The target is a diguanylate cyclase from Xanthomonas.

Target sequence: MMRQLEYRASHDVLTALPNRREAERVLQQWLDEAQAGGAPLALALADIDHFKRINDAHGHEVGDAVLRAVGEVLADQEHAHCFAARHGGEEFLLAVTGLEAAHARALFEQQRQRLGTIAIAADEATVQCTASMGMAMSNEAHSRRELLALADRRLYHAKRQGRDRLIDQ

Starting nanobody (both chains numbered sequentially): QVQLQESGGGLVQAGGSLRLSCKASGITIRRYMMTWYRQAPGKERELVALISEDGLTITVDSVKGRFTISRDNVQNTVYLEMNNLKPEDTAVYYCNALLIKELENYWGQGTQVTVSS

Structure prediction before any mutation:
Amino acid sequence: MMRQLEYRASHDVLTALPNRREAERVLQQWLDEAQAGGAPLALALADIDHFKRINDAHGHEVGDAVLRAVGEVLADQEHAHCFAARHGGEEFLLAVTGLEAAHARALFEQQRQRLGTIAIAADEATVQCTASMGMAMSNEAHSRRELLALADRRLYHAKRQGRDRLIDQ
Amino acid sequence: QVQLQESGGGLVQAGGSLRLSCKASGITIRRYMMTWYRQAPGKERELVALISEDGLTITVDSVKGRFTISRDNVQNTVYLEMNNLKPEDTAVYYCNALLIKELENYWGQGTQVTVSS
Repeated sequence: MMRQLEYRASHDVLTALPNRREAERVLQQWLDEAQAGGAPLALALADIDHFKRINDAHGHEVGDAVLRAVGEVLADQEHAHCFAARHGGEEFLLAVTGLEAAHARALFEQQRQRLGTIAIAADEATVQCTASMGMAMSNEAHSRRELLALADRRLYHAKRQGRDRLIDQ
Repeated sequence: QVQLQESGGGLVQAGGSLRLSCKASGITIRRYMMTWYRQAPGKERELVALISEDGLTITVDSVKGRFTISRDNVQNTVYLEMNNLKPEDTAVYYCNALLIKELENYWGQGTQVTVSS
């Protein structure tokens, strides 16, 4: 009972990933550790490219199947040092602790490419997607809000530059 | 002890080809994300290509179509096929093995690639 209630309070029902509230709690913890001289924190915000078009063309059930598949891909990498969450409707948060920027970028790029391998059957069509990402490191910000804002700005630039890419500067 | 040994670097004229190898010992690369990085003089180390444990490959735009990463889990070796080389590809190339689940992160010593015009 208690464990089930804690799970429901911290996880998104559709994707089974941690929810936004749990993501912000974990981010704050890891940022506090990085600011205290511990392991660095890398953060990425990801959006599924053209998700509205998927819903418009194939309906919300197909869109939900895409989000579930995203959740499965991201959950496969979840462990003590790597975290993923559903941060919004089609927006996801990835975080890793203990990696320098170049390694964190490689890990997030790997995950971004894995999302591009999703294929959902929708009647006679196959629905695929790509993701755009903005990445920021803990040493680039003084607060969780500032770190998220930086990643979000870079995500915006990724979309403006043609989507299907990661921006970390 | 874990070692990543790069080989196959050298001097080549622009338009030429090289094949880099990264032989691992002390680990079995099957579970690792394997990555090639490069560092030119006075510049920061940058990602070139990676290959996941399940064979997904990624190359950066500046080398896409010219460089191909591959892995041989039986020989415990990762390769970087480099074609149509340009002077801007001149750098020390480093092999990296990462298993984030265990925080295992290993670097090779590097191999020099020099592309003359």

All structures and binding effects here are computed predictions, not lab measurements.

## Design 1: I100K and L103P

Both changes are in the binder's CDR3, where I100 rests against the target's H79, H81, V96 and L99, and L103 against H81. Predicted affinity falls far below that of the starting nanobody, which remains the current lead. The model finds no reliable binding mode. Lysine puts a charge on a partly hydrophobic patch and proline restricts the backbone, so either could be responsible.

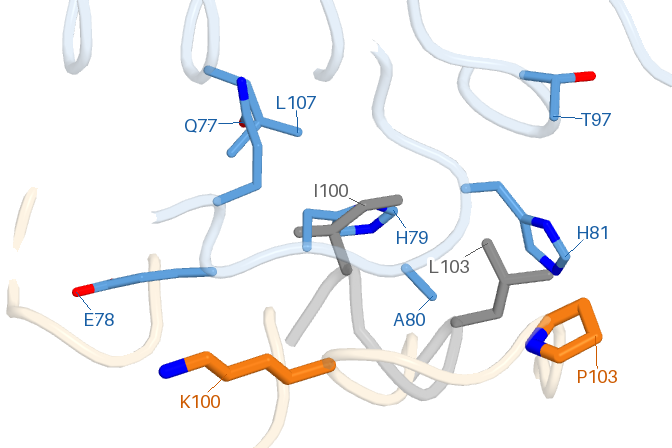
I100K and L103P near the target's H79 and H81, with old side chains gray, new ones orange and target residues blue. In every panel, a dashed line is a polar contact in that particular model; the text goes by what most predictions agree on, which may be fewer bonds.

## Design 2: L56S

L56, in CDR2, lies against Q113 and R114 on a target helix. The model places L56S far below the current lead and cannot settle on a complex. Those target residues have polar tips but long carbon stems, and serine is probably too small and polar to cover them.

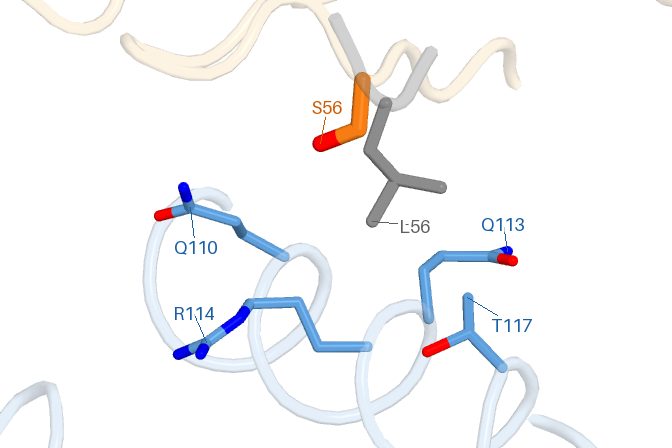
L56S with the target's Q110, Q113, R114 and T117.

## Design 3: L50Y and S52T

In CDR2, L50 touches the target's A106 and S52 touches Q110. This variant shows reduced predicted binding. Both new residues keep those partners, but the binder's Y37 loses its hydrogen bond to the backbone of target A102, and its E53 loses a salt bridge to R114. The added bulk may nudge the binder out of place, though I can't separate the two changes.

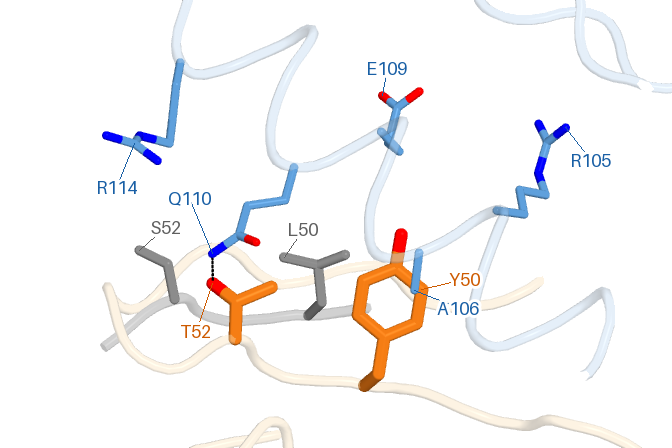
L50Y and S52T near the target's A106, Q110 and R114.

## Design 4: N105D

N105, in CDR3, hydrogen bonds to the target's H103. With N105D, predicted affinity drops sharply, and no dependable pose emerges. Aspartate is nearly the same shape as asparagine, so the likely trouble is its negative charge or its inability to donate a hydrogen bond.

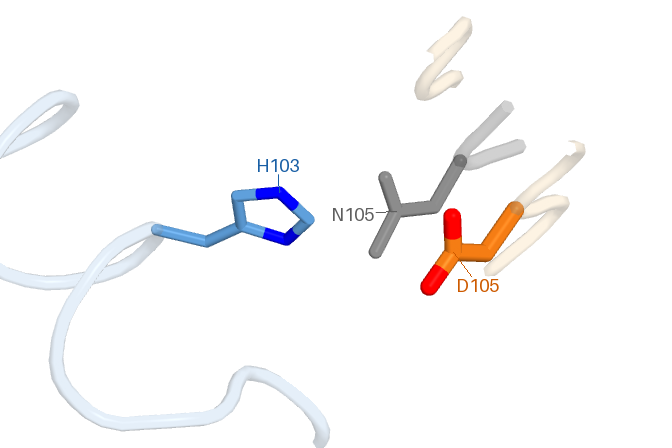
N105D beside the target's H103.

## Design 5: L56R

This change swaps the leucine lying on the target's Q113 and R114 for arginine. The prediction puts it well beneath the current lead, without a credible docked structure. A positive charge next to R114 would plausibly be repelled.

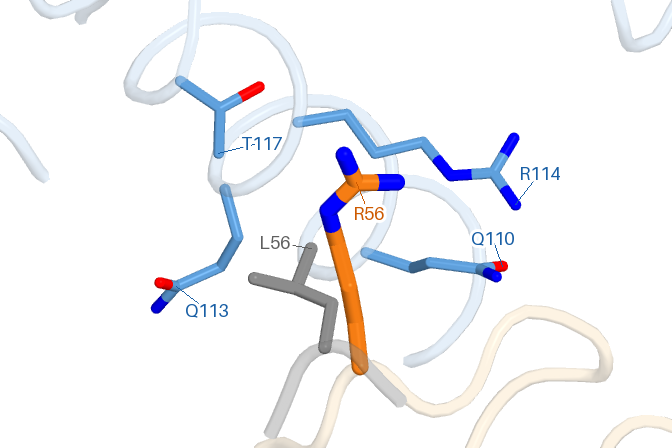
L56R with the target's Q110, Q113, R114 and T117.

## Design 6: L103N

Here the CDR3 leucine touching the target's H81 becomes asparagine. The variant shows greatly reduced binding in the model, which cannot place it with any certainty. Since this is a lone change, it suggests that the leucine's nonpolar contact with the histidine matters.

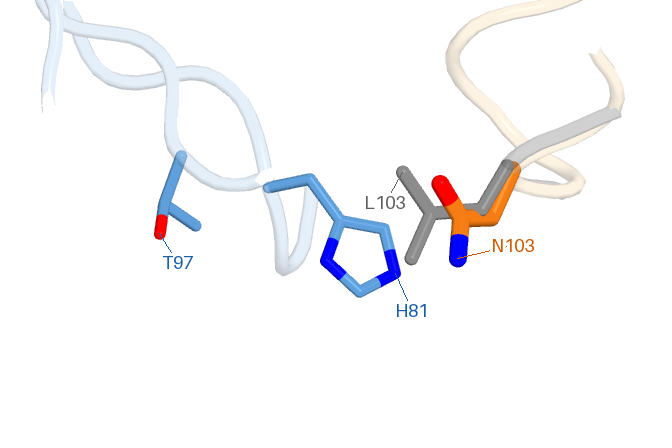
L103N, laid onto the earlier design's pose, near the target's H81 and T97.

## Design 7: E53P and I100Q

E53, in CDR2, forms a salt bridge with the target's R114, while I100 sits among H79, H81, V96 and L99. Expected affinity falls steeply, and the pose is unresolved. As in design 1, a polar replacement for I100 comes with a proline that could distort a loop, so the blame can't be assigned.

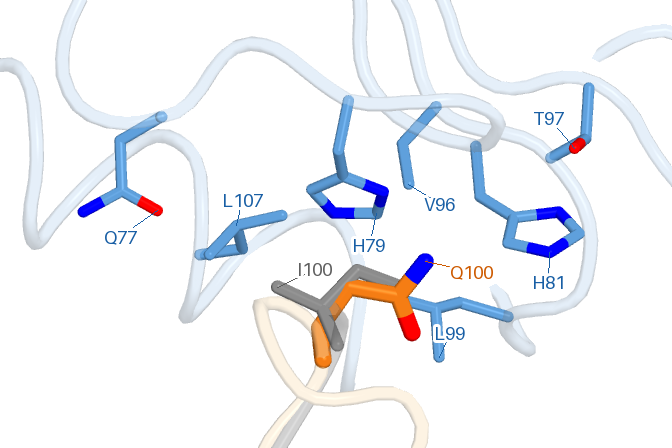
I100Q near the target's H79, H81, V96 and L99.

## Design 8: L50F

The binder's L50, which touches the target's A106, now changes alone. The model ranks L50F far below the current lead and offers no trustworthy complex. A ring may fit poorly against this helix face. Still, the larger tyrosine kept a pose alongside S52T, so size alone doesn't explain the collapse.

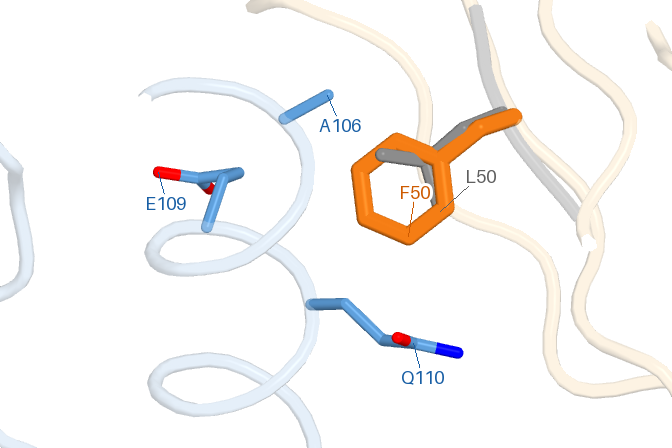
L50F facing the target's A106, E109 and Q110.

## Design 9: K101R

K101, in CDR3, leans on the target's H79. The variant shows essentially unchanged predicted binding and is not carried forward. Arginine keeps the H79 contact, so either long, basic side chain seems acceptable. The salt bridge from binder E53 to target R114 disappears at no evident cost.

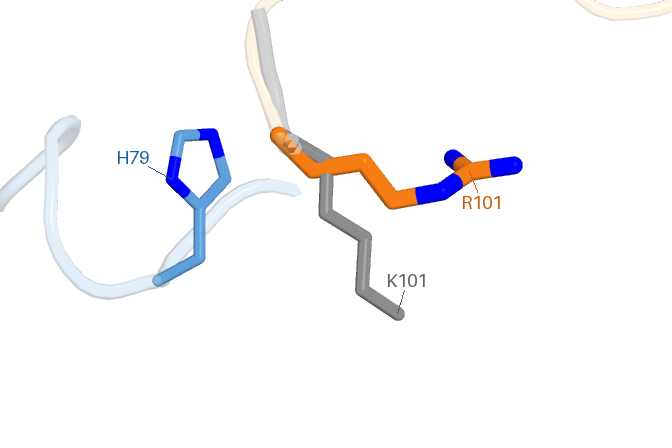
K101R beside the target's H79.

## Design 10: S52R and L56R

In the current lead, S52 touches the target's Q110, and L56 touches Q113 and R114. With arginine at both positions, predicted affinity stays about level, and the lead stands. The pose, however, is different: R52 forms a salt bridge with the target's E33, and R56 has no lasting partner. This is therefore no evidence that the original site accepts arginine at 56.

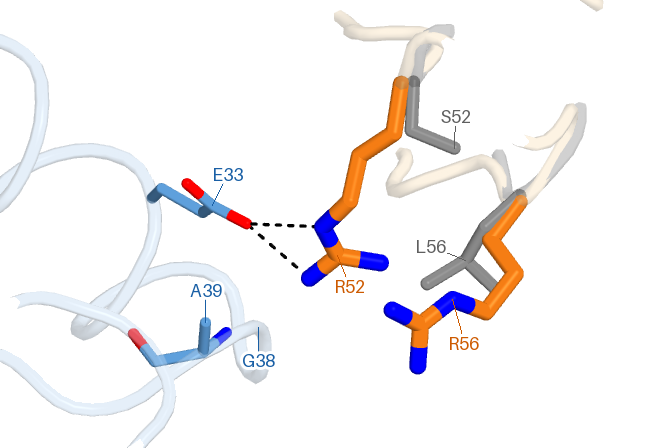
S52R and L56R, with the old binder laid onto the new pose, near the target's E33, G38 and A39.

## Design 11: I58V

I58, in CDR2, contacts the target's E109, Q110 and Q113. The model places I58V far above the current lead, so it becomes the new lead. Valine keeps E109 and Q113 but lets go of Q110, while the binder's framework L47 gains contact with E109 and its N105 fits against H103. Removing one methyl group may let the binder seat better on the helix. The E53 salt bridge is lost again, which suggests it is dispensable.

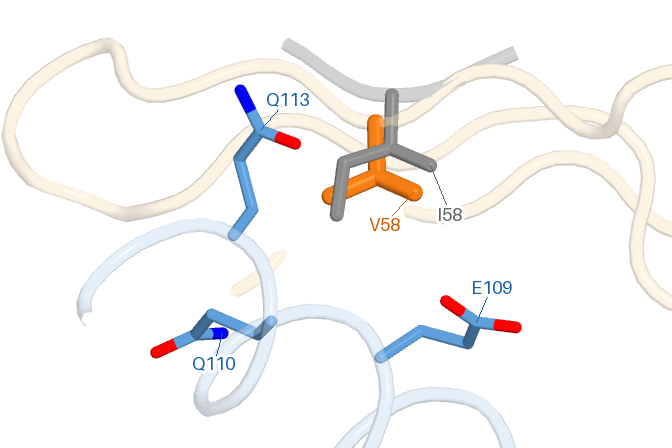
I58V with the target's E109, Q110 and Q113.

## Design 12: L56E and L103P

In the new lead, L56 lies on the target's Q113 and R114, and L103 touches H81 and G98. This variant shows much weaker predicted binding and no convincing pose. Glutamate could in principle pair with R114, but both changes remove a leucine that proved sensitive on its own, so either could account for the loss.

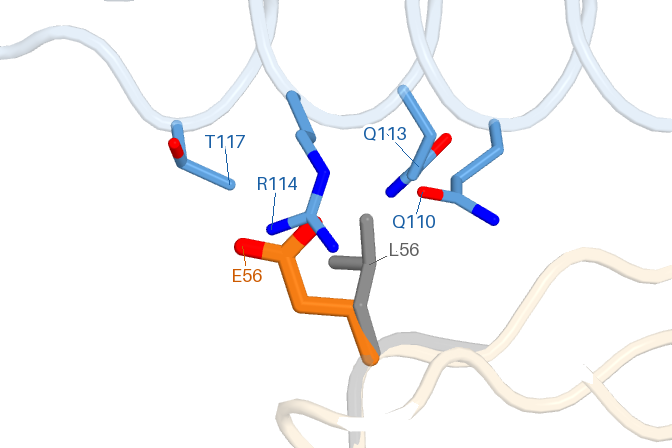
L56E, laid onto the earlier design's pose, near the target's Q113 and R114.

## Design 13: N96K

N96, at the base of CDR3, hydrogen bonds to the target's H103. For N96K, computed affinity falls. The pose shifts, and lysine only grazes the target's E100 and H103. The binder's T35 and Y37 find new hydrogen bonds to H103 and E100, respectively, but Y37 loses its hold on A102. Lysine is probably too long to stand in for asparagine here.

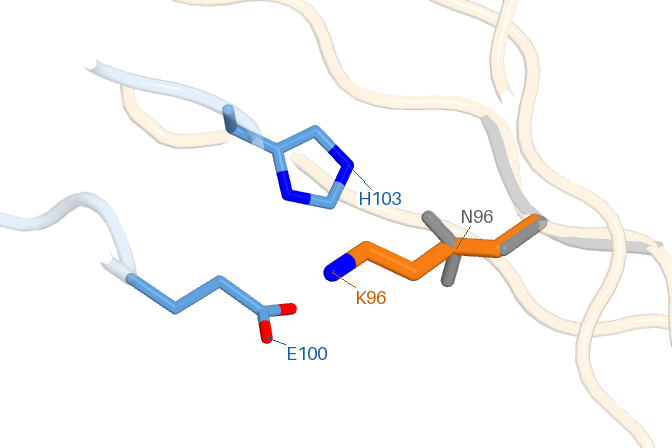
N96K, with the old binder laid onto the new pose, near the target's E100 and H103.

## Design 14: M33N

M33, in CDR1, rests on the target's A106 and Q110. The prediction puts M33N far below the current lead. Asparagine makes only faint contact with L107 and Q110. The binder's Y37 trades A102 for a hydrogen bond to H103, and its L47 leaves E109. A short polar residue likely cannot fill the space that methionine occupies over the helix.

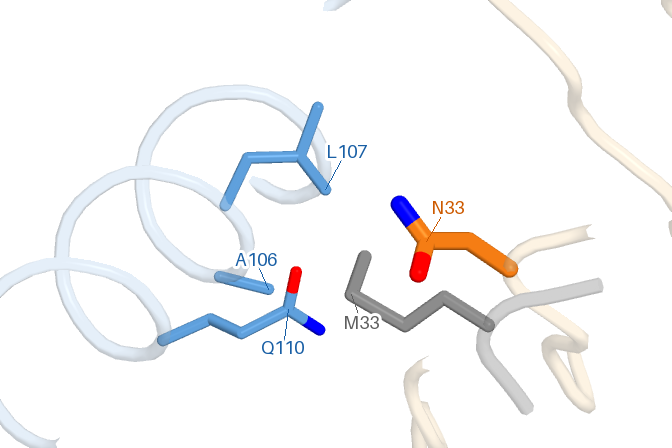
M33N near the target's A106, L107 and Q110.

## Design 15: L56F

The leucine on the target's Q113 and R114 now becomes phenylalanine. The variant shows improved predicted binding and takes over as lead, with I58V retained. The ring spans Q110, Q113, R114 and T117. The binder's V58 moves from E109 to Q110, and its M33 loses contact with A106 and Q110. A broad, uncharged surface seems to cover this stretch of helix best, which fits the poor showing of the lone serine and arginine changes.

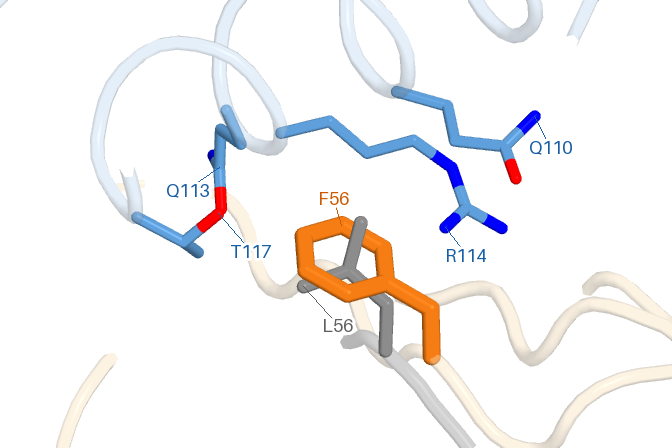
L56F with the target's Q110, Q113, R114 and T117.

## Design 16: T28I and N105S

T28, in CDR1, has no consistent target contact, while N105 hydrogen bonds to the target's H103. Predicted affinity rises, and both changes are kept. I28 also stays off the target, and S105 preserves the hydrogen bond. Within CDR3, I100 moves from the target's L99 to L107, L103 picks up L99, and the K101 backbone gains a hydrogen bond to H81. A smaller neutral residue at 105 may let the loop settle, but neither change is tested alone.

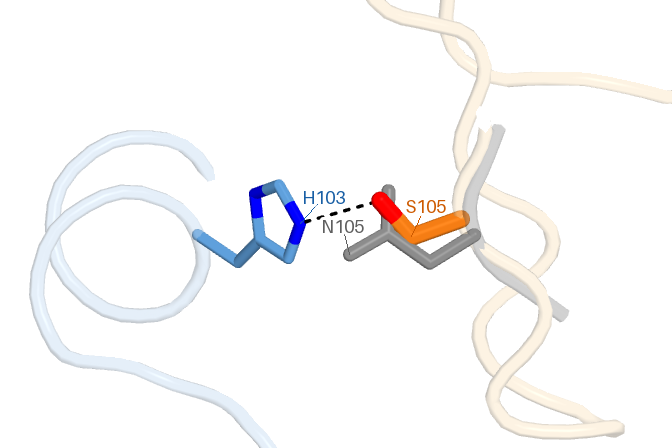
N105S beside the target's H103.

## What this target wants

Design 16 is the best overall. It carries T28I, L56F, I58V and N105S, has a confidently modelled interface, and is predicted to bind far better than the starting nanobody.

Final sequence: QVQLQESGGGLVQAGGSLRLSCKASGIIIRRYMMTWYRQAPGKERELVALISEDGFTVTVDSVKGRFTISRDNVQNTVYLEMNNLKPEDTAVYYCNALLIKELESYWGQGTQVTVSS

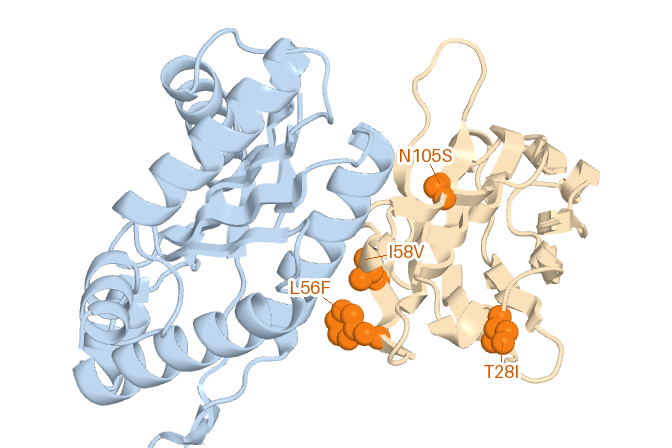
The final complex, with the target pale blue, the binder pale orange and the side chains that differ from the start as orange spheres.

Along the target helix from A102 to T117, the predictions favor closely fitted nonpolar side chains on the binder. That means an aromatic ring at 56 over Q110, Q113, R114 and T117, a compact valine at 58, and methionine at 33 and leucine at 50 against A106. The binder's D54 keeps a salt bridge to R114, whereas the one from E53 looks optional.

Around the target's H103, the model prefers neutral hydrogen-bonding partners: serine or asparagine at binder position 105, and asparagine over lysine at 96. Framework residues Y37 and W107 also touch this histidine, and Y37 bonds to the A102 backbone. At the target patch around H79, H81 and L99, the predictions favor keeping the binder's L103 and probably I100, while 101 can be lysine or arginine.

They argue against serine or arginine at binder position 56, aromatics at 50, asparagine at 33 or 103, and aspartate at 105. Prolines at 53 or 103, glutamate at 56 and polar residues at 100 are also suspect, though each appears only alongside another change.